# Designing a Minibinder Against a DUF4174 Domain

How does a small protein grip a surface that is partly greasy and partly charged? This site, on a DUF4174 domain-containing protein from Ectothiorhodospiraceae, offers tryptophan, proline and methionine side chains among lysines and acidic residues. Covering the nonpolar groups can be rewarding, but taking water away from their charged neighbours has a cost.

The target sequence is: MASILVLATLVEASAAAREADRFLDDSLWTRRTILAFAPAGAPEIDELKAIVAARSCAVDDRDLDIFVITLDSIRKIDSDAPSLAGESPEDLRAAYAADDKRFEMVLIGKDGGIKARSLNLSDFADFFALIDTMPMRRAEIAERGPGCASNREVGPIRPTLPTR

The starting binder, a helical protein of 74 residues, is: RKEELIEFMKKFDPDEGTEEELEEFFEAMEEFAEEFGVDLEKVEELQEEFGKAFKSGDYPEMRRVKRELAELFF

All structures and outcomes here are model predictions, so experiments might show something different.

The site includes the target's loop residues Trp29, Lys110 and Asp111, and a helix bearing Pro135, Met136, Ala139 and Glu143. Substitutions are always in the binder, and each trial is compared with the best design so far, which we call the template.

## The binder's fourth helix and C-terminus

Can you tell me what L72V does to affinity for the target?

Prediction: It lowers it. The binder's Leu72, in helix 4, only grazes the target's Pro135, and valine does the same, so the contacts do not explain the loss. Valine's branched beta carbon suits helices less well than leucine's shape, which may be the reason. We keep leucine.

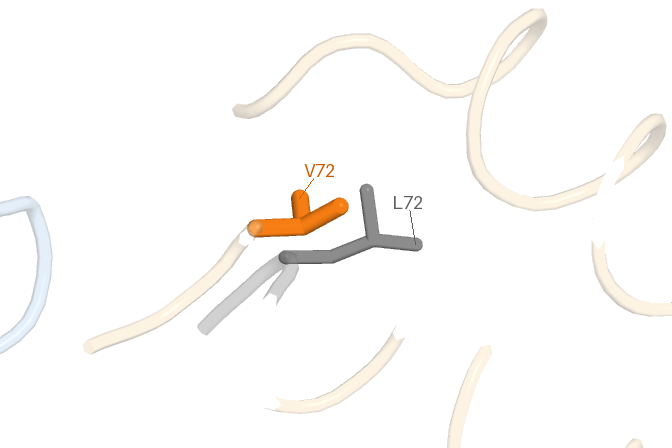
L72V, with no target residue near enough to draw; in the close-ups the old side chain is gray, the new one orange and target residues blue. In every panel, a dashed line is a polar contact in that particular model; some don't hold up in repeat predictions, and the text doesn't count them.

If F74V were the only difference from the template, would binding remain the same?

Prediction: No, it would decrease sharply. Phe74, the binder's last residue, lies against the target's Trp29, Lys110, Asp111 and Met136, linking the loops to the helix. With valine there, the binder has no reliable placement on the target. Valine is nonpolar too, but is probably too small to span this surface, so Phe74 stays.

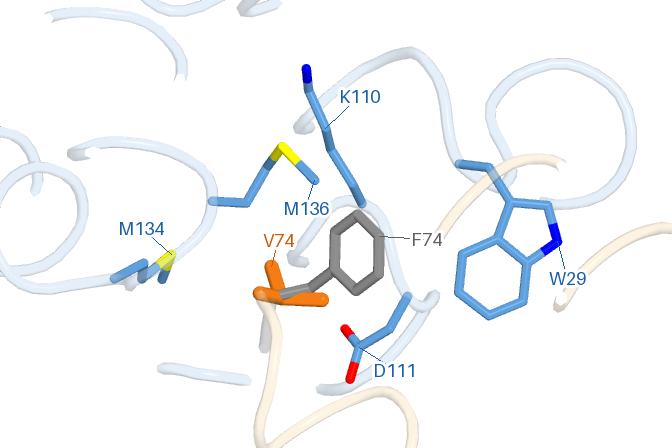
F74V laid onto the template's pose, with target residues Trp29, Lys110, Asp111, Met134 and Met136.

So if I introduce E71W, does binding go down?

Prediction: No, it holds about steady. The binder's Glu71, in helix 4, brushes the target's Asp111 and Lys115. Tryptophan settles against the target's Gly113 and Lys115, while elsewhere the binder's Phe36 loses contact with the target's Met136. The gain and loss may cancel, and the template is unchanged.

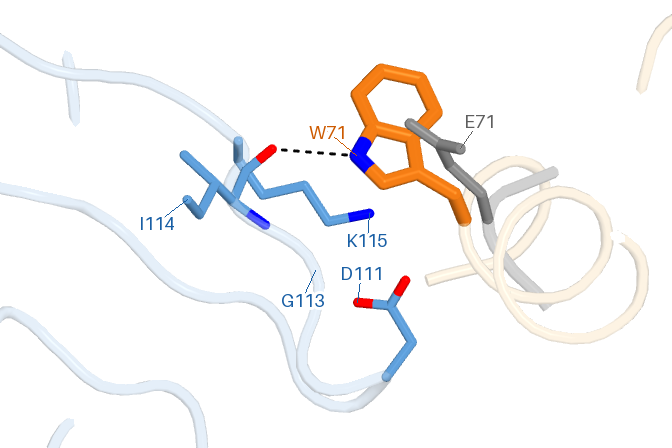
E71W beside target residues Asp111, Gly113, Ile114 and Lys115.

What does K66R do to affinity?

Prediction: It leaves it essentially unchanged. The binder's Lys66, also in helix 4, has no lasting contact with the target, and arginine just reaches the target's Trp29. Arginine can stack on an aromatic ring, but so light a touch apparently adds little. Lysine remains.

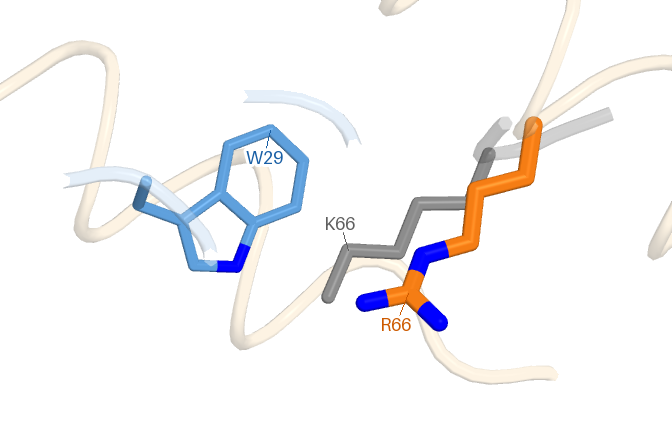
K66R near the target's Trp29.

With R67L as the only difference, would binding remain the same?

Prediction: No, it would fall steeply. The binder's Arg67, in helix 4, makes only glancing contact with the target's Asp111, yet leucine leaves no dependable binding pose. That contact alone hardly explains so large an effect. Perhaps the positive charge complements nearby acidic groups, since charges attract without touching. We keep arginine.

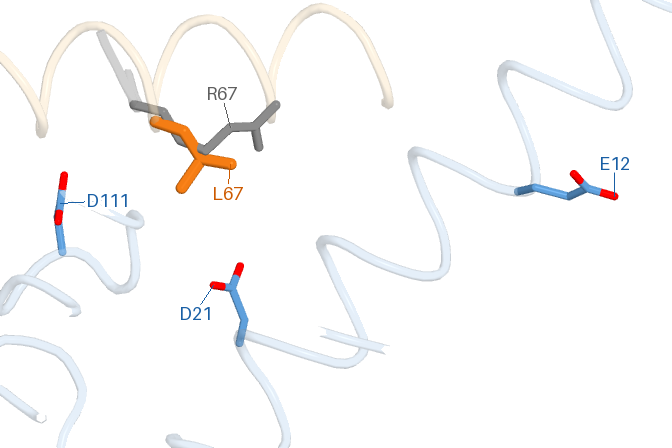
R67L with target residues Glu12, Asp21 and Asp111.

## Behind and around the contact with Trp29

If I introduce F26M, does binding go down?

Prediction: No, it goes up. Neither phenylalanine nor methionine at this position in the binder's helix 2 keeps contact with the target, so the interface offers no direct explanation. Flexible methionine may let the binder's helices fit together more favorably. F26M enters the template.

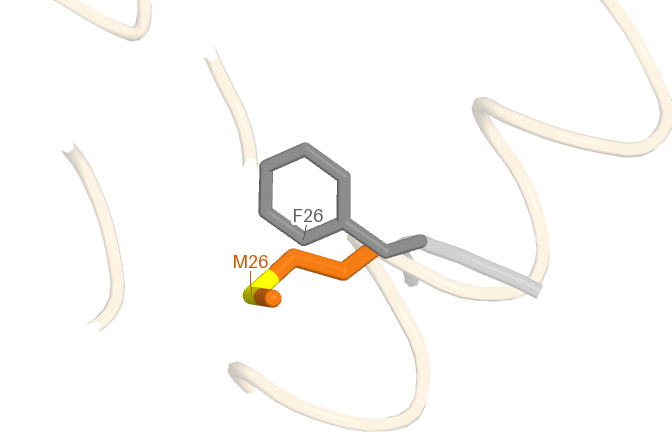
F26M, with no target residue near enough to draw.

Now tell me, what does E3D+A70P do to affinity?

Prediction: It lowers it. The binder's Glu3, in helix 1, sits near the like-charged Glu143 of the target, whereas the shorter aspartate has no persistent contact. In helix 4, proline meets the target's Trp29 as alanine did. However, the pose moves, and the binder's Ile6 comes away from the target's Met136. Proline lacks the backbone hydrogen a helix uses for bonding, making it a plausible culprit, but this pair cannot separate the effects. Neither is kept.

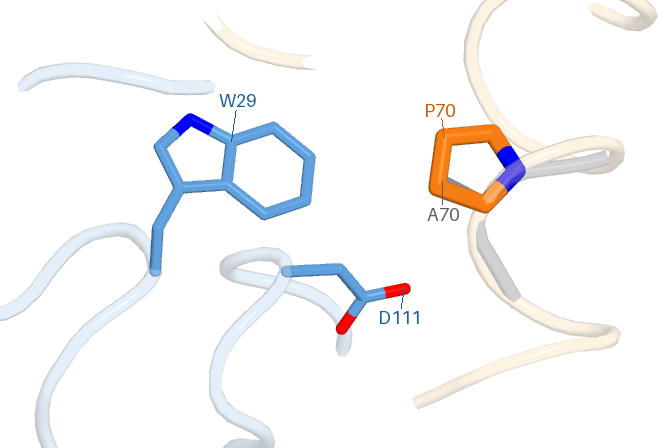
A70P with the target's Trp29 and Asp111, the old binder laid onto the new pose.

If M9F+E71A were the only difference, would binding remain the same?

Prediction: No, it would increase. In the binder's helix 1, Phe9 replaces methionine against the target's Trp29, offering one aromatic ring to another. In helix 4, Ala71 gives up glutamate's faint contacts and gains a backbone hydrogen bond to the target's Asp111, while removing a negative charge near that aspartate. Either could help, and we cannot divide the credit. Both join the template.

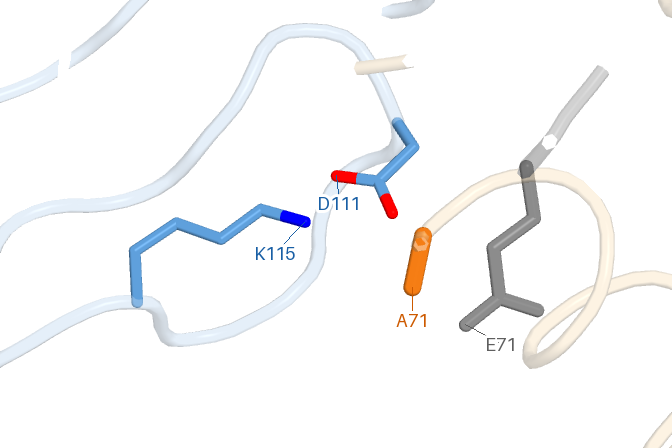
E71A beside the target's Asp111 and Lys115.

So if I introduce D13S, does binding go down?

Prediction: Yes, it drops. Position 13 is in the loop after the binder's helix 1, and neither side chain stays in touch with the target. Elsewhere, the binder's Ala70 loses the contact it has with the target's Asp111 in the template. The effect is presumably indirect, perhaps through the loop's shape. Asp13 stays.

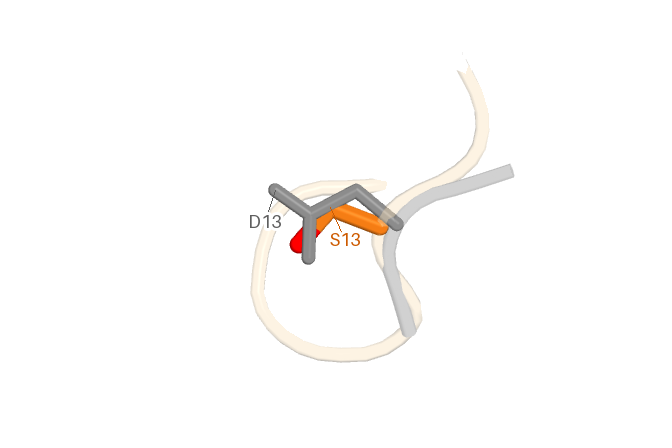
D13S, with no target residue near enough to draw.

## Facing Trp29, Asp111 and Pro135

What does A70N do to affinity?

Prediction: It reduces it. The binder's Ala70 rests against the target's Trp29 and Asp111, and asparagine touches the same residues, so the contacts leave the loss unexplained. A larger, polar amide may be costly to cover here, and asparagine, like proline, favors helices less than alanine does. We keep alanine.

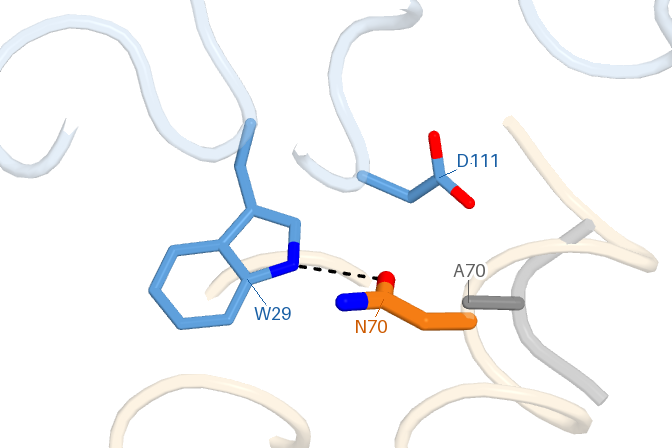
A70N beside the target's Trp29 and Asp111.

Would binding remain the same with F36Y+F74A?

Prediction: No, it would decrease greatly. In the template, Phe36 of helix 2 covers the target's Pro135 and Ala139, while Phe74 spans its Trp29, Lys110, Asp111 and Met136. The variant finds no convincing pose. Given the valine trial, losing the ring at 74 could be enough, so we cannot judge tyrosine's added hydroxyl separately. Both phenylalanines remain.

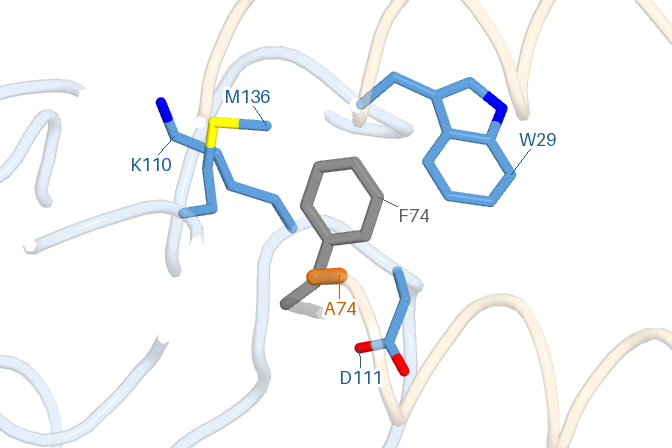
F74A laid onto the template's pose, with target residues Trp29, Lys110, Asp111 and Met136.

And if I introduce F74H, does binding go down?

Prediction: Yes, it drops a long way. Histidine supplies a flat ring in place of the one lying on the target's Trp29, Lys110, Asp111 and Met136, yet again no trustworthy pose emerges. Its ring is smaller and more polar. Taken with valine and alanine, this suggests that the position needs both size and nonpolar character. Phe74 stays.

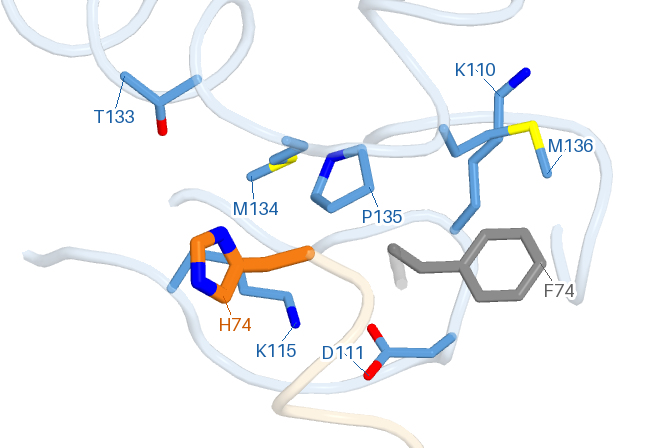
F74H laid onto the template's pose, with target residues including Lys110, Asp111, Pro135 and Met136.

## The binder's N-terminal region and the target's helix

Can you tell me what K2S does to affinity?

Prediction: It raises it. The binder's Lys2, at the start of helix 1, lies along the target's Met136, Glu140 and Glu143, forming a salt bridge with the last. Serine keeps the Met136 contact and hydrogen-bonds to Glu143 through both backbone and side chain. The pose adjusts, the binder's Phe36 regains the target's Met136, and its Glu3 no longer sits close to Glu143. These short-range bonds and the relief of repulsion seem to outweigh a salt bridge from a flexible lysine. K2S enters the template.

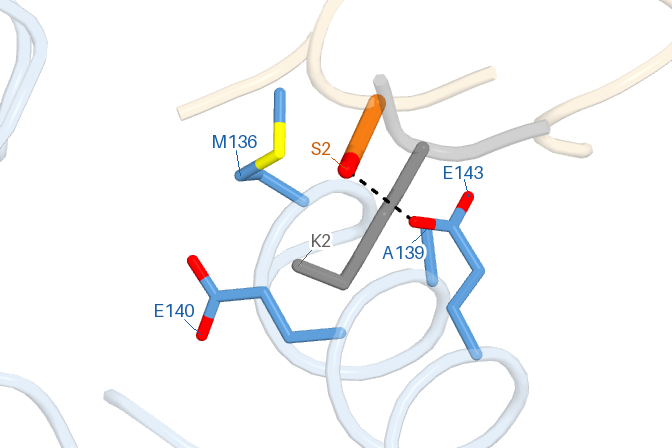
K2S with target residues Met136, Ala139, Glu140 and Glu143.

If D13S were the only difference from this new template, would binding remain the same?

Prediction: No, it would decrease. Again neither residue holds a contact with the target, and this time the pose shifts. A loss in both backgrounds supports a structural role for the binder's Asp13, though the contacts cannot establish one. It is retained.

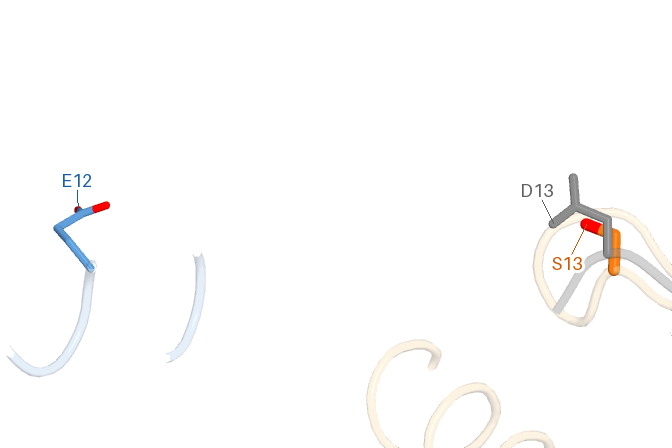
D13S with the target's Glu12.

So if I introduce L5F, does binding go down?

Prediction: Yes, it drops. Both leucine and phenylalanine at this helix 1 position meet the target's Met136. With the ring, however, the binder moves, its Ser2 leaves Met136, and its Phe36 leaves the target's Pro135. The extra bulk probably pushes neighbours out of place, so Leu5 stays.

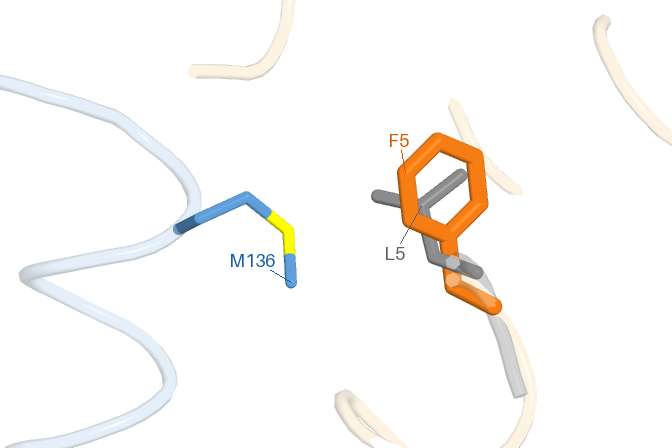
L5F beside the target's Met136.

What does R1M+E23R do to affinity?

Prediction: It leaves it about the same. The binder's first residue only skims the target's Glu143, whether arginine or methionine, and position 23 in helix 2 makes no sustained contact either way. The pose shifts without clear benefit. Both positions may be tolerant, although opposing effects could cancel. Neither substitution is kept.

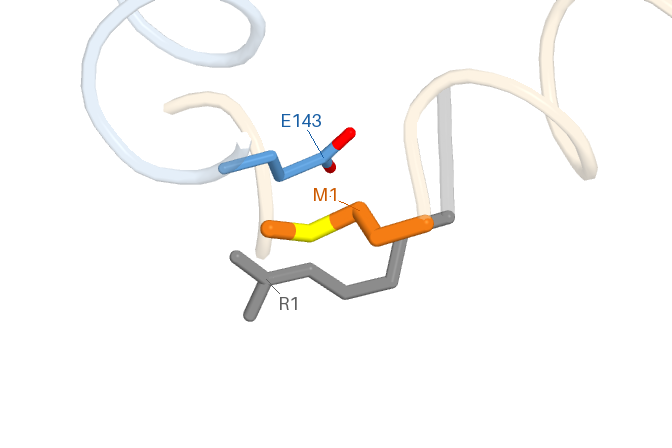
R1M near the target's Glu143.

With E16K as the only difference, would binding remain the same?

Prediction: Yes, it would remain much the same. Neither glutamate nor lysine at this binder loop position engages the target steadily. The pose moves, but the charge here appears to matter little, and Glu16 stays.

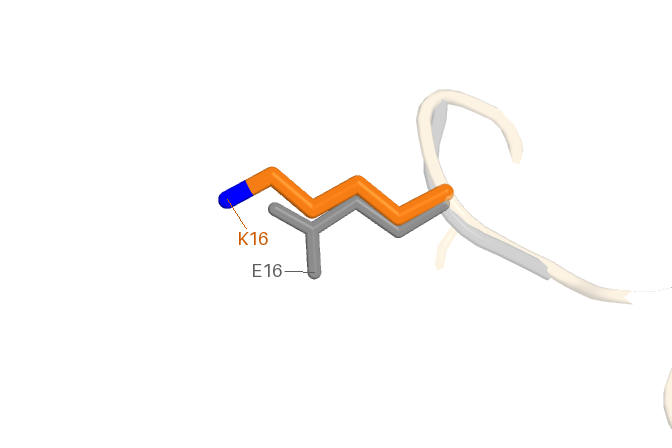
E16K with the old binder laid onto the new pose and no target residue near enough to draw.

## The interface as a whole

The best design carries K2S+M9F+F26M+E71A. It is predicted to bind far better than the starting binder, with a confidently modelled interface.

Its sequence is: RSEELIEFFKKFDPDEGTEEELEEFMEAMEEFAEEFGVDLEKVEELQEEFGKAFKSGDYPEMRRVKRELAALFF

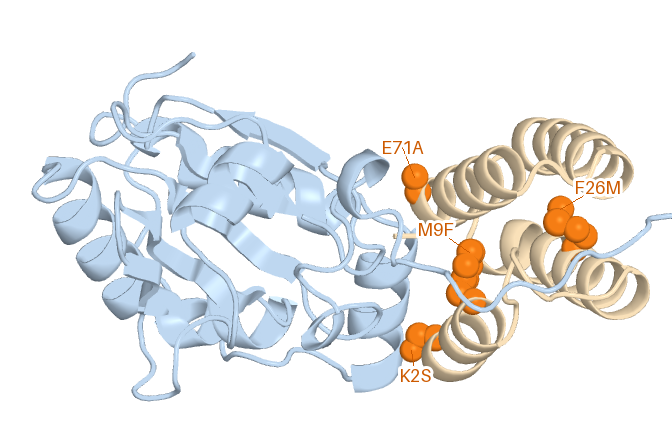
The final complex, with the target pale blue, the binder pale orange and side chains that differ from the start as orange spheres.

So what does this target want? The predictions favor nonpolar cover for its Trp29 and Met136, with the binder's large, aromatic Phe74 reaching both. The binder's Phe9, Lys10 and small Ala70 also meet Trp29, Leu5 meets Met136, and Ile6 touches both. Its Phe36 and Val38 cover the target's Pro135, while Phe73 makes a backbone-to-backbone hydrogen bond with Met136.

At the charged margins, the predictions favor a small hydrogen-bonding serine at binder position 2, facing the target's Glu143, and arginine over leucine at 67, near its Asp111. Ala71 is favored in company with Phe9. The binder's Met26, Asp13 and Leu72 are also preferred, probably for supporting its shape.

They argue against a smaller or more polar side chain at 74, extra bulk at 5, and residues that suit helices poorly at 70 and 72.